# Nanobody design against a bacterial calcineurin-like phosphoesterase domain-containing protein

Target sequence: MEETCYSIDIQGARIIALNSHRQQADQVPWLEERLKNNPNRWTIVTFHHPILSSAKGRDNKELRDLWKPVFDKYKVDLVLQGHDHTYARAGFEKVPSSINAKQKSGTMYVVSVSGSKMYDLVPQDWMARRGEDTQLYQIVRVERDRIVYESRTATGEKYDAFELRKRPGRANDLIDRNPKTPERRRPATKPPAE

Starting nanobody, numbered sequentially along the chain: QVQLVESGGGLVQAGGSLRLSCAASGRNSRTLVVGWFRQAPGKEREIVGAINLILLNTYYADSVRGRVTISRDYAQNTVYLQMNSLKPEDTAVYYCAATNLIILGEIELEELYAYWGQGTQVTVSS

Co-folded model of the target and the binder:
Amino acid sequence: MEETCYSIDIQGARIIALNSHRQQADQVPWLEERLKNNPNRWTIVTFHHPILSSAKGRDNKELRDLWKPVFDKYKVDLVLQGHDHTYARAGFEKVPSSINAKQKSGTMYVVSVSGSKMYDLVPQDWMARRGEDTQLYQIVRVERDRIVYESRTATGEKYDAFELRKRPGRANDLIDRNPKTPERRRPATKPPAE
Amino acid sequence: QVQLVESGGGLVQAGGSLRLSCAASGRNSRTLVVGWFRQAPGKEREIVGAINLILLNTYYADSVRGRVTISRDYAQNTVYLQMNSLKPEDTAVYYCAATNLIILGEIELEELYAYWGQGTQVTVSS
């Protein structure tokens, strides 16, 4: 399957799936058209390789420089990223705009990857909730004036949660619903001797 | 709200093939994730495979990987489970399940599925 770049309108949201594997620059004009001509109250973007990465050695600065300014220009509400085999959710006020560094992005960023493959999480200032070595799934409910997000463990326990509340003409409000349970982190391991 | 109807079950000889269908109907019947589960006598219900109809990713349980394929008929709001190289241990009641929630990430967890069909029997004779 070579073409995975598409969008769908559902439940008052436009969901835009980008292909982070190839032809990333070629997708920008299409992405801008989908964002500019969006009649929905909510915009969600999803893709595999994160632009705000939680795992050691997996930062994608080139991709971030290409796509994040577009997300900031069109005020994307929620970005859901995979790949890193770790979990991180942004502090809503911790991600600056790529267009105006004196302003916040207004976009909520999440990295979450399923499976048992373990990568080391690299804590960063943008993160408000972190997770390692834990299988998680995400439920997103879209309502007219809010998005309700939950991340749950494989046994159904809530690990993270938040709401985005739509405010016409200004940035969304965030209601943090983090259950404040201990973050699941791997025990520190000694580095190999050099 | 969402009603799911399975069809295509029956008796088949080992090594044979069978295609199950899951048709969704009802007001607001657009399903976003569809899963196939099965339950053999005396065993817990287990996932066979699933598809996220928005993200188009699939999941297949290890016990059936390589032998099953999930496909869709978008116009008819129908999802299919094609099963090949059937074995007697595939004998079970097969359930279609779905959610109309936007799910991102793993789709193999039973807790995700709010709507369930009545089930269709698949019997594989040796």
């Amino acid at each position: 399957m070579e073409e995975t770049c598409y969008s769908i309108d559902i439940q008052g949201a436009r969901i835009i799936a980008l292909n982070s594997h190839r032809q990333q620059a070629d997708q920008v004009p299409w992405l801008e058209e989908r964002l500019k001509n969006n009649p929905n109250r909510w915009t969600i973007v999803t893709f595999h390789h994160p632009i705000l990465s939680s795992a050691k050695g997996r930062d994608n600065k080139e991709l971030r420089d290409l796509w994040k300014p577009v997300f900031d220009k069109y005020k994307v509400d929620l970005v859901l990223q995979g790949h890193d085999h770790t979990y991180a959710r942004a502090g809503f006020e911790k991600v600056p705009s790529s267009i105006n560094a004196k302003q916040k992005s207004g976009t909520m960023y999440v990295v979450s990857v399923s499976g048992s493959k373990m990568y080391d999480l690299v804590p960063q200032d943008w993160m408000a909730r972190r997770g390692e070595d834990t299988q998680l799934y995400q439920i997103v409910r879209v309502e007219r004036d809010r998005i309700v997000y939950e991340s749950r463990t494989a046994t159904g326990e809530k690990y993270d949660a938040f709401e985005l509340r739509k405010r016409p003409g200004r940035a969304n409000d965030l209601i943090d619903r983090n259950p404040k349970t201990p973050e699941r982190r791997r025990p520190a391991t000694k580095p190999p001797a050099e | 709200q969402v009603q799911l109807v399975e069809s295509g079950g029956g008796l088949v000889q080992a090594g044979g093939s069978l295609r199950l269908s899951c048709a969704a109907s009802g007001r607001n019947s657009r399903t976003l994730v569809v899963g196939w589960f099965r339950q053999a006598p005396g065993k817990e219900r287990e996932i066979v495979g699933a598809i996220n109809l928005i993200l188009l990713n699939t999941y297949y349980a290890d016990s059936v990987r390589g032998r099953v394929t999930i496909s869709r008929d978008y116009a008819q709001n129908t999802v299919y489970l094609q099963m090949n190289s059937l074995k007697p241990e595939d004998t079970a009641v097969y359930y279609c399940a779905a959610t109309n929630l936007i799910i991102l990430g793993e789709i193999e967890l039973e807790e995700l599925y709010a709507y369930w069909g009545q089930g269709t029997q698949v019997t594989v004779s040796s």

All complexes here are computer models, and the binding outcomes drawn from them are predictions, not measurements.

## Step 1: I102F

I102F, in the binder's CDR3, is predicted to bind more weakly than the starting design, which remains the baseline. The isoleucine rests against target I15 and V140, and its backbone hydrogen-bonds to that of V140, pairing the loop with a target strand. With phenylalanine, the model cannot place the binder reliably. A rigid ring may fit this hydrophobic spot less well than a branched aliphatic chain.

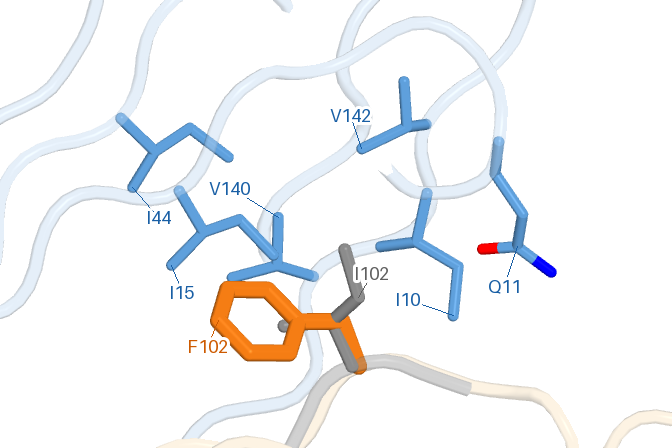
I102F beside target I15 and V140, with the old side chain in gray, the new one in orange and target residues in blue. The close-ups each come from a single predicted structure, whose polar contacts are dashed; the text goes by what most predictions agree on, which may be fewer bonds.

## Step 2: L56T

The CDR2 swap L56T is predicted to be harmless but brings no gain, so the baseline keeps leucine. L56 lies against target Y6, whereas the smaller, more polar threonine makes no lasting contact. Elsewhere, binder L112 picks up target I139. The contact from position 56 appears dispensable, or its loss is offset.

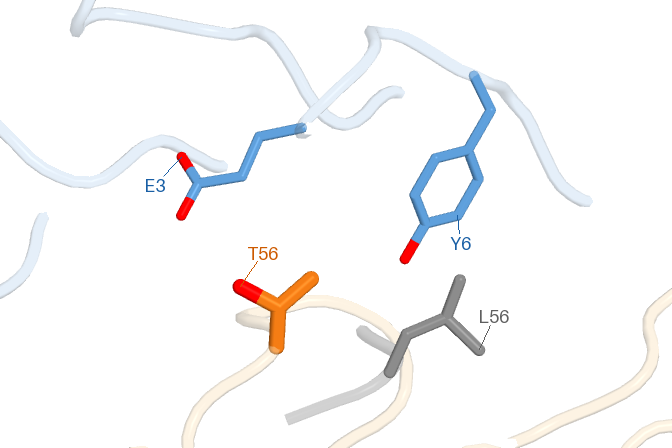
L56T with target E3 and Y6.

## Step 3: L101I + I102V

Together, the CDR3 swaps L101I + I102V rank lower and are set aside. In the baseline, L101 leans on target I139 and R141, while I102 meets I15 and V140. The variant has no dependable binding geometry. Both swaps preserve hydrophobicity, which suggests that shape or reach matters here, though neither can be blamed individually.

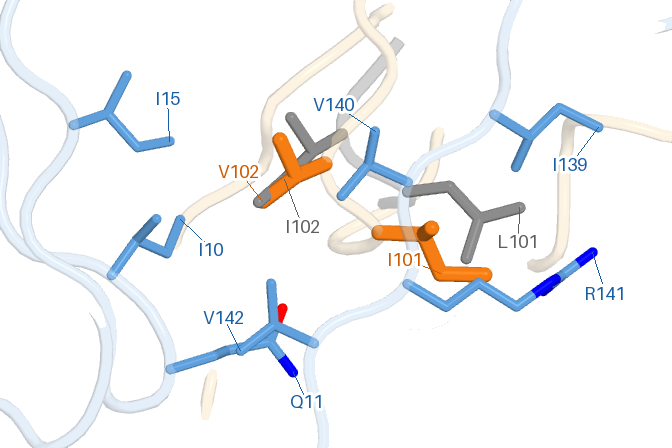
L101I + I102V among target I15, I139, V140 and R141.

## Step 4: I54S

With I54S in CDR2, the modelled interaction gets weaker, and the baseline stands. I54 makes a backbone hydrogen bond to target Y6 and a nonpolar contact with I15. The serine variant's placement is uncertain. Serine could offer the same backbone bond, so the missing hydrophobic bulk is the likelier cause.

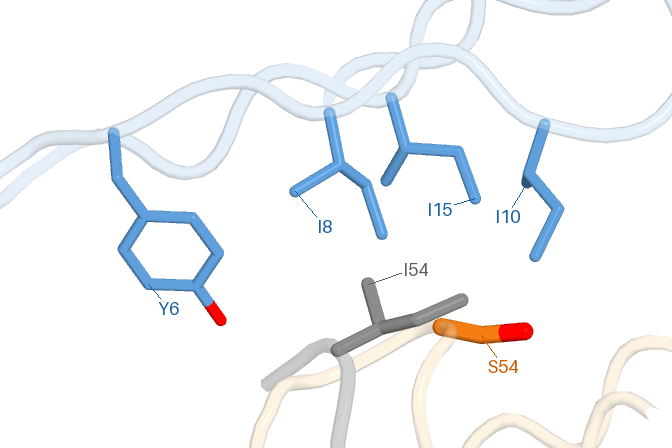
I54S near target Y6, I8, I10 and I15.

## Step 5: G105D

G105D is predicted to be harmful and is dropped. This CDR3 glycine only grazes target Q138, yet replacing it leaves the model without a reliable complex. Aspartate adds both bulk and charge where there may be room for neither. The loop may also need backbone angles that glycine adopts most easily.

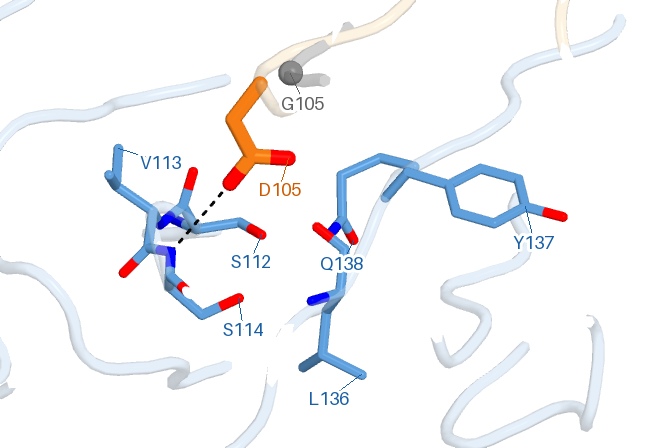
G105D with target S112, V113, S114 and L136 to Q138.

## Step 6: R30N

R30N, in CDR1, ranks about level with the baseline and is not adopted. Arginine lies across target I8 and I10, presumably using its long aliphatic stem, while asparagine reaches only I10. Neither the positive charge nor the I8 contact seems essential at this position.

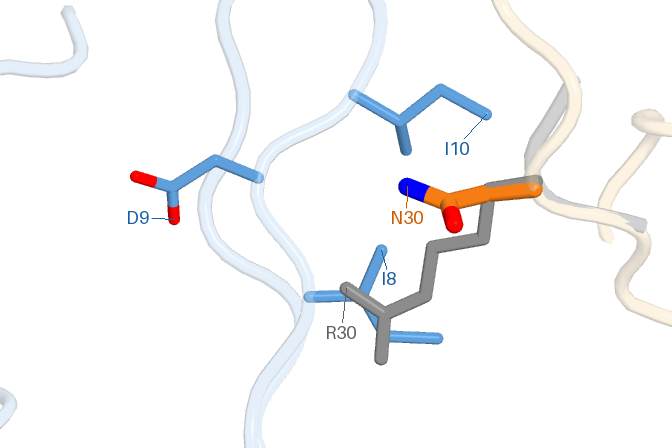
R30N beside target I8, D9 and I10, with the old binder superimposed on the new pose.

## Step 7: L104Y

L104Y outperforms the baseline in silico and replaces it. Leucine at this CDR3 position touches target L80 and pairs its backbone with Q138. Tyrosine keeps both interactions, adds packing against Q81, S112 and Q138, and hydrogen-bonds to the backbone of Q81 and G82. Binder E106 also gains contact and backbone pairing with target L136. In this pose, the ring seems to fill available space while carrying its hydroxyl to polar partners.

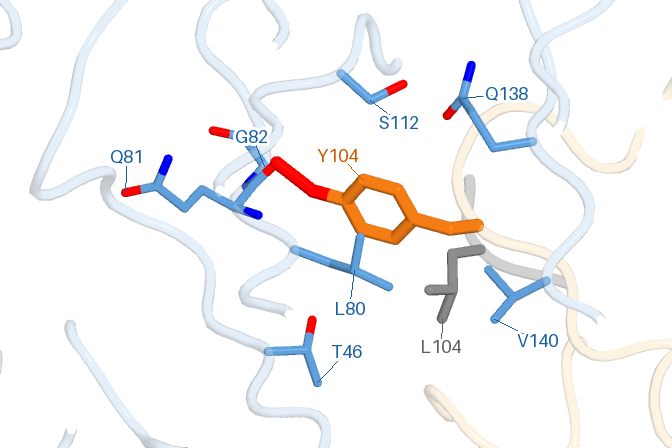
L104Y among target L80, Q81, G82, S112 and Q138.

## Step 8: I102W

Made on the new baseline, I102W is predicted to bind more weakly, so isoleucine stays. Tryptophan retains target I15 and V140, including the backbone pairing, but trades Q11 for L80. Binder E106 also stops packing against target L136. As phenylalanine suggested, an aromatic ring seems too bulky here and may disturb the rest of CDR3.

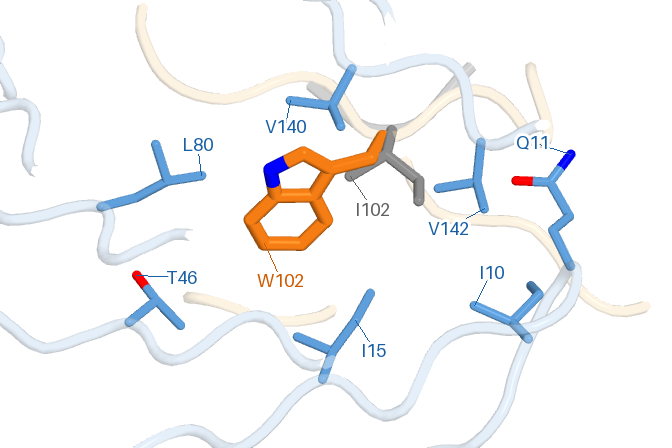
I102W with target Q11, I15, L80 and V140.

## Step 9: G105V

The modelled interaction gets much weaker with G105V, which is discarded. Glycine now skims target S112, V113, L136 and Q138, and the valine variant cannot be positioned with confidence. Since both a charged and a nonpolar replacement do poorly, the constraint is probably space or backbone conformation. A residue can matter greatly while making little contact.

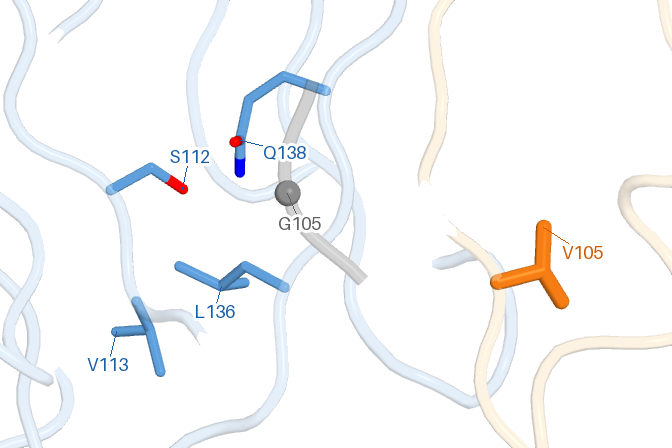
G105V near target S112, V113, L136 and Q138, with the variant overlaid on the earlier design's pose.

## Step 10: I103L + E106R

The CDR3 pair I103L + E106R ranks higher and becomes the baseline. Position 103 touches target I139 with either residue. E106 contacts target Q135 and L136 and pairs with the L136 backbone, whereas R106 lies along Y137 and hydrogen-bonds to the backbone of A154. Arginine suits such a site, with a stem that can cover a ring and a tip that can donate hydrogen bonds, but the gain cannot be assigned to either swap alone.

The pose also shifts. Binder Y104 loses its contact with target Q81 and its bonds to the Q81 and G82 backbone, and hydrogen-bonds to T46 instead.

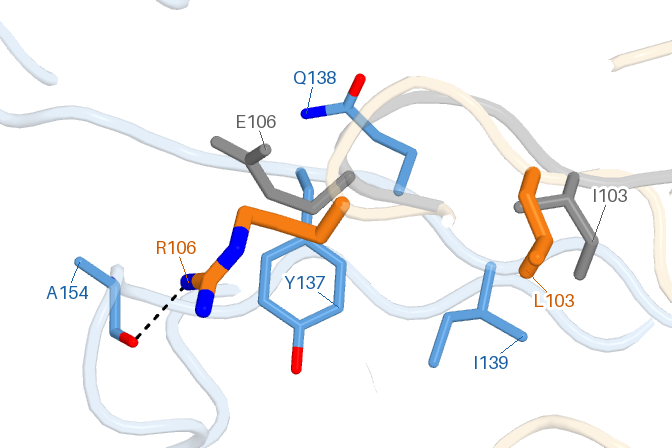
I103L + E106R beside target Y137, I139 and A154, with the old binder superimposed on the new pose.

## Step 11: L103Y

L103Y underperforms in silico, and leucine is retained. The tyrosine contacts target Y137 in place of I139. Binder R106 loses both Y137 and its bond to A154, and binder L101 loses target R141. A new backbone hydrogen bond from binder N100 to target Q11 does not appear to compensate. The ring may be competing with R106 for the same surface.

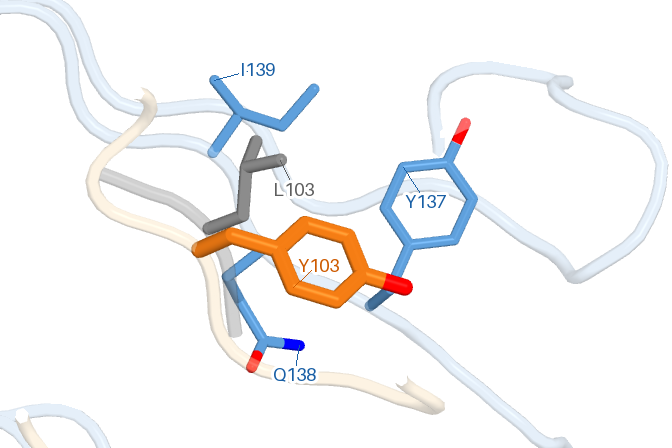
L103Y with target Y137, Q138 and I139.

## Step 12: Y104L

Y104L, a return to the starting residue, is predicted to bind more tightly and is carried forward. Leucine gives up the hydrogen bond to target T46 but preserves contact with L80 and Q138 and the backbone pairing with Q138. The contacts alone do not explain the gain. Perhaps tyrosine's advantage depended on reaching target Q81 and G82, and once the pose shifts, the smaller leucine fits better. The preferred residue here depends on the rest of the loop.

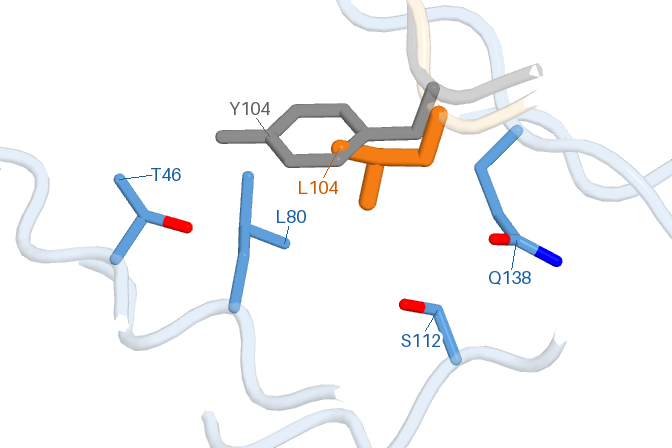
Y104L among target T46, L80, S112 and Q138.

## Step 13: L112K

L112K, in CDR3, ranks far lower and is rejected. Leucine only brushes target Y137 and I139, and lysine brushes just I139, but the effects spread. Binder L103 moves from target I139 to Y137, L101 loses target R141, and L109 loses target Y137. Binder L53 and N100 gain backbone hydrogen bonds to target Y6 and Q11, respectively. L112 may support a hydrophobic cluster that organizes CDR3, a role poorly suited to a charged residue.

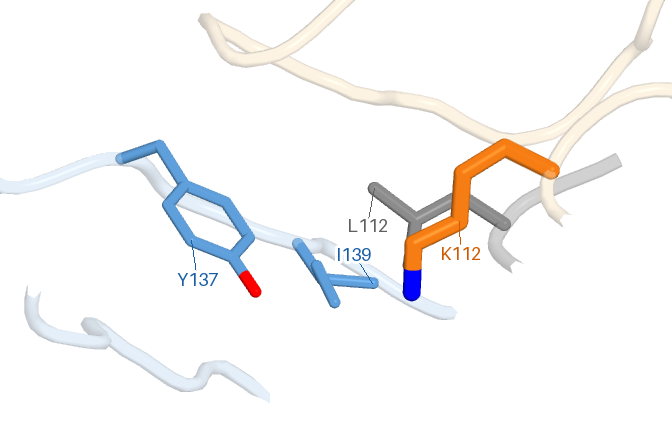
L112K beside target Y137 and I139.

## Step 14: R30F + L109G

Combining R30F in CDR1 with L109G in CDR3 is predicted to be very harmful, leaving the baseline unchanged. Position 30 touches target I10 before and after, while glycine at 109 gives up leucine's contact with target Y137. That lost packing, perhaps with added loop flexibility, is a plausible cause. Neither swap is tested alone, however, so phenylalanine may contribute.

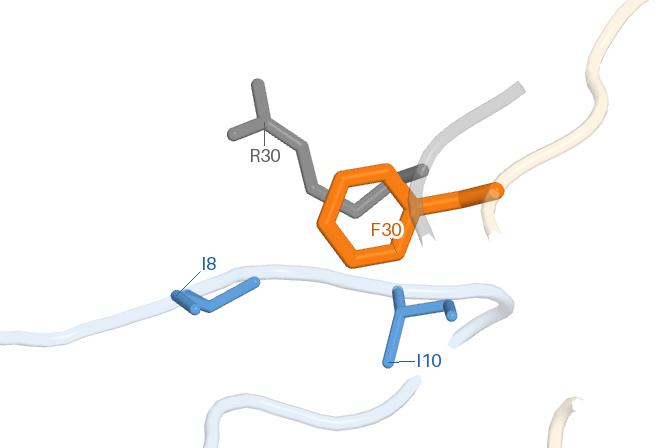
R30F next to target I8 and I10.

## Step 15: L112S

The L112S variant is predicted to bind much more weakly, so L112 remains. Serine has no consistent contact with the target. As with lysine, binder L103 slips from target I139 to Y137, and binder N100 gains a backbone hydrogen bond to target Q11, here losing its packing against that residue. Similar results from a long charged side chain and a small polar one suggest that the loop needs leucine's hydrophobic bulk.

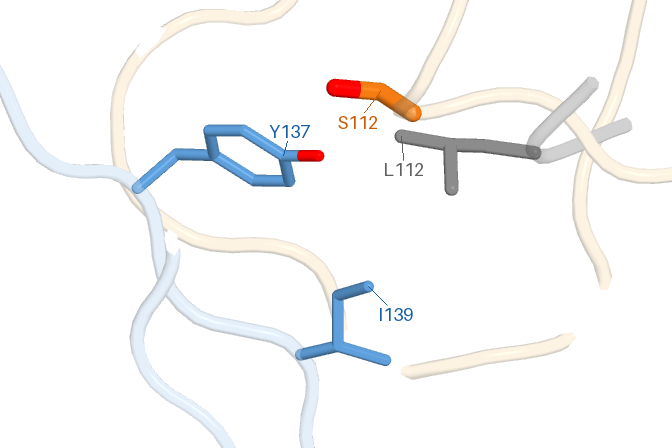
L112S with target Y137 and I139.

## Step 16: L109Y

L109Y underperforms by a wide margin in silico and is not kept. Tyrosine still meets target Y137, as leucine does, and binder L55 gains a contact with target T46. However, binder R106 loses Y137 and its hydrogen bond to the target A154 backbone. This echoes L103Y and suggests that an added ring near Y137 crowds out the arginine.

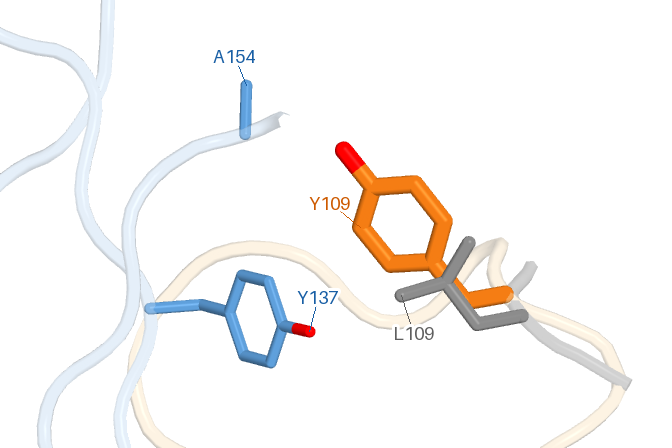
L109Y near target Y137 and A154.

## Step 17: I54L

I54L is predicted to be helpful and becomes the baseline. Leucine keeps the backbone hydrogen bond to target Y6 and the contact with I15, and also reaches I8. Branching farther from the backbone probably lets it cover more of this nonpolar patch. Taken with the serine result, this points to a need for well-placed hydrophobic bulk at 54.

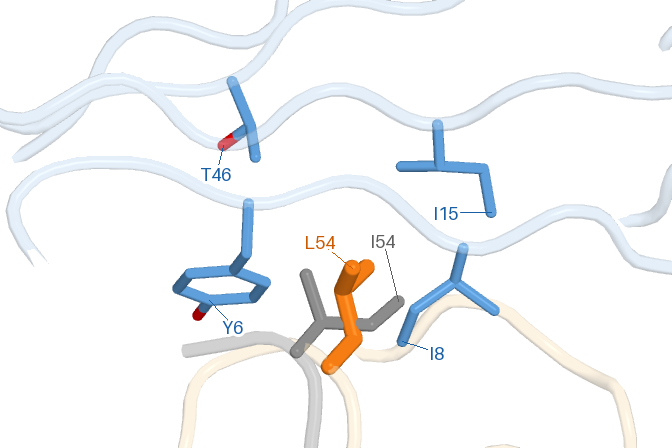
I54L among target Y6, I8, I15 and T46.

## The resulting design

The best design carries I54L + I103L + E106R, with position 104 back at leucine. It ranks far higher than the start, and its interface is predicted with confidence.

Final sequence: QVQLVESGGGLVQAGGSLRLSCAASGRNSRTLVVGWFRQAPGKEREIVGAINLLLLNTYYADSVRGRVTISRDYAQNTVYLQMNSLKPEDTAVYYCAATNLILLGRIELEELYAYWGQGTQVTVSS

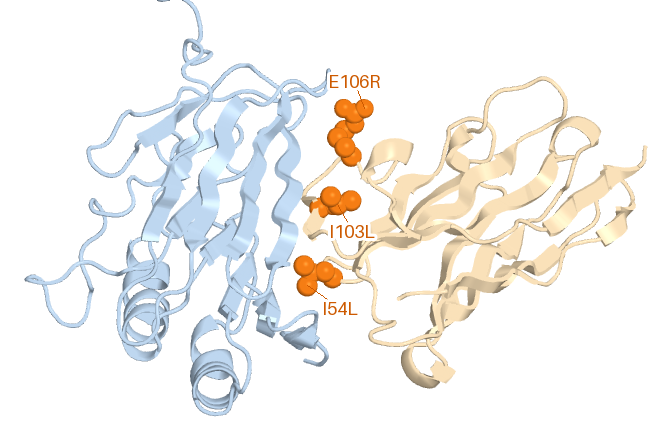
The whole final complex, with the target in pale blue, the binder in pale orange and side chains that differ from the start as orange spheres.

## What this target wants from a binder

The predictions favor a largely aliphatic binding surface set against the target's strands. CDR3 carries most of the interface: the backbones of binder I102 and L104 pair with target V140 and Q138, while their side chains meet target I15, V140 and L80. Binder L101 and L103 cover target I139, with L101 also reaching R141. Isoleucine is the best residue tried at 102. Position 104 favors leucine in the final pose, although tyrosine does better when it can reach the target backbone at Q81 and G82.

Farther along CDR3, the models favor glycine at 105 and leucine at 109 and 112. R106, introduced together with L103, adds contact with target Y137 and a hydrogen bond to the A154 backbone. In CDR2, leucine is preferred at 54, against target I8 and I15. Binder positions 30 and 56 look more forgiving, tolerating asparagine and threonine, respectively.

The changes to avoid, on these predictions, are aromatic rings at binder positions 102, 103 and 109, a side chain at 105, and polar or charged replacements for the hydrophobic residues at 54 and 112.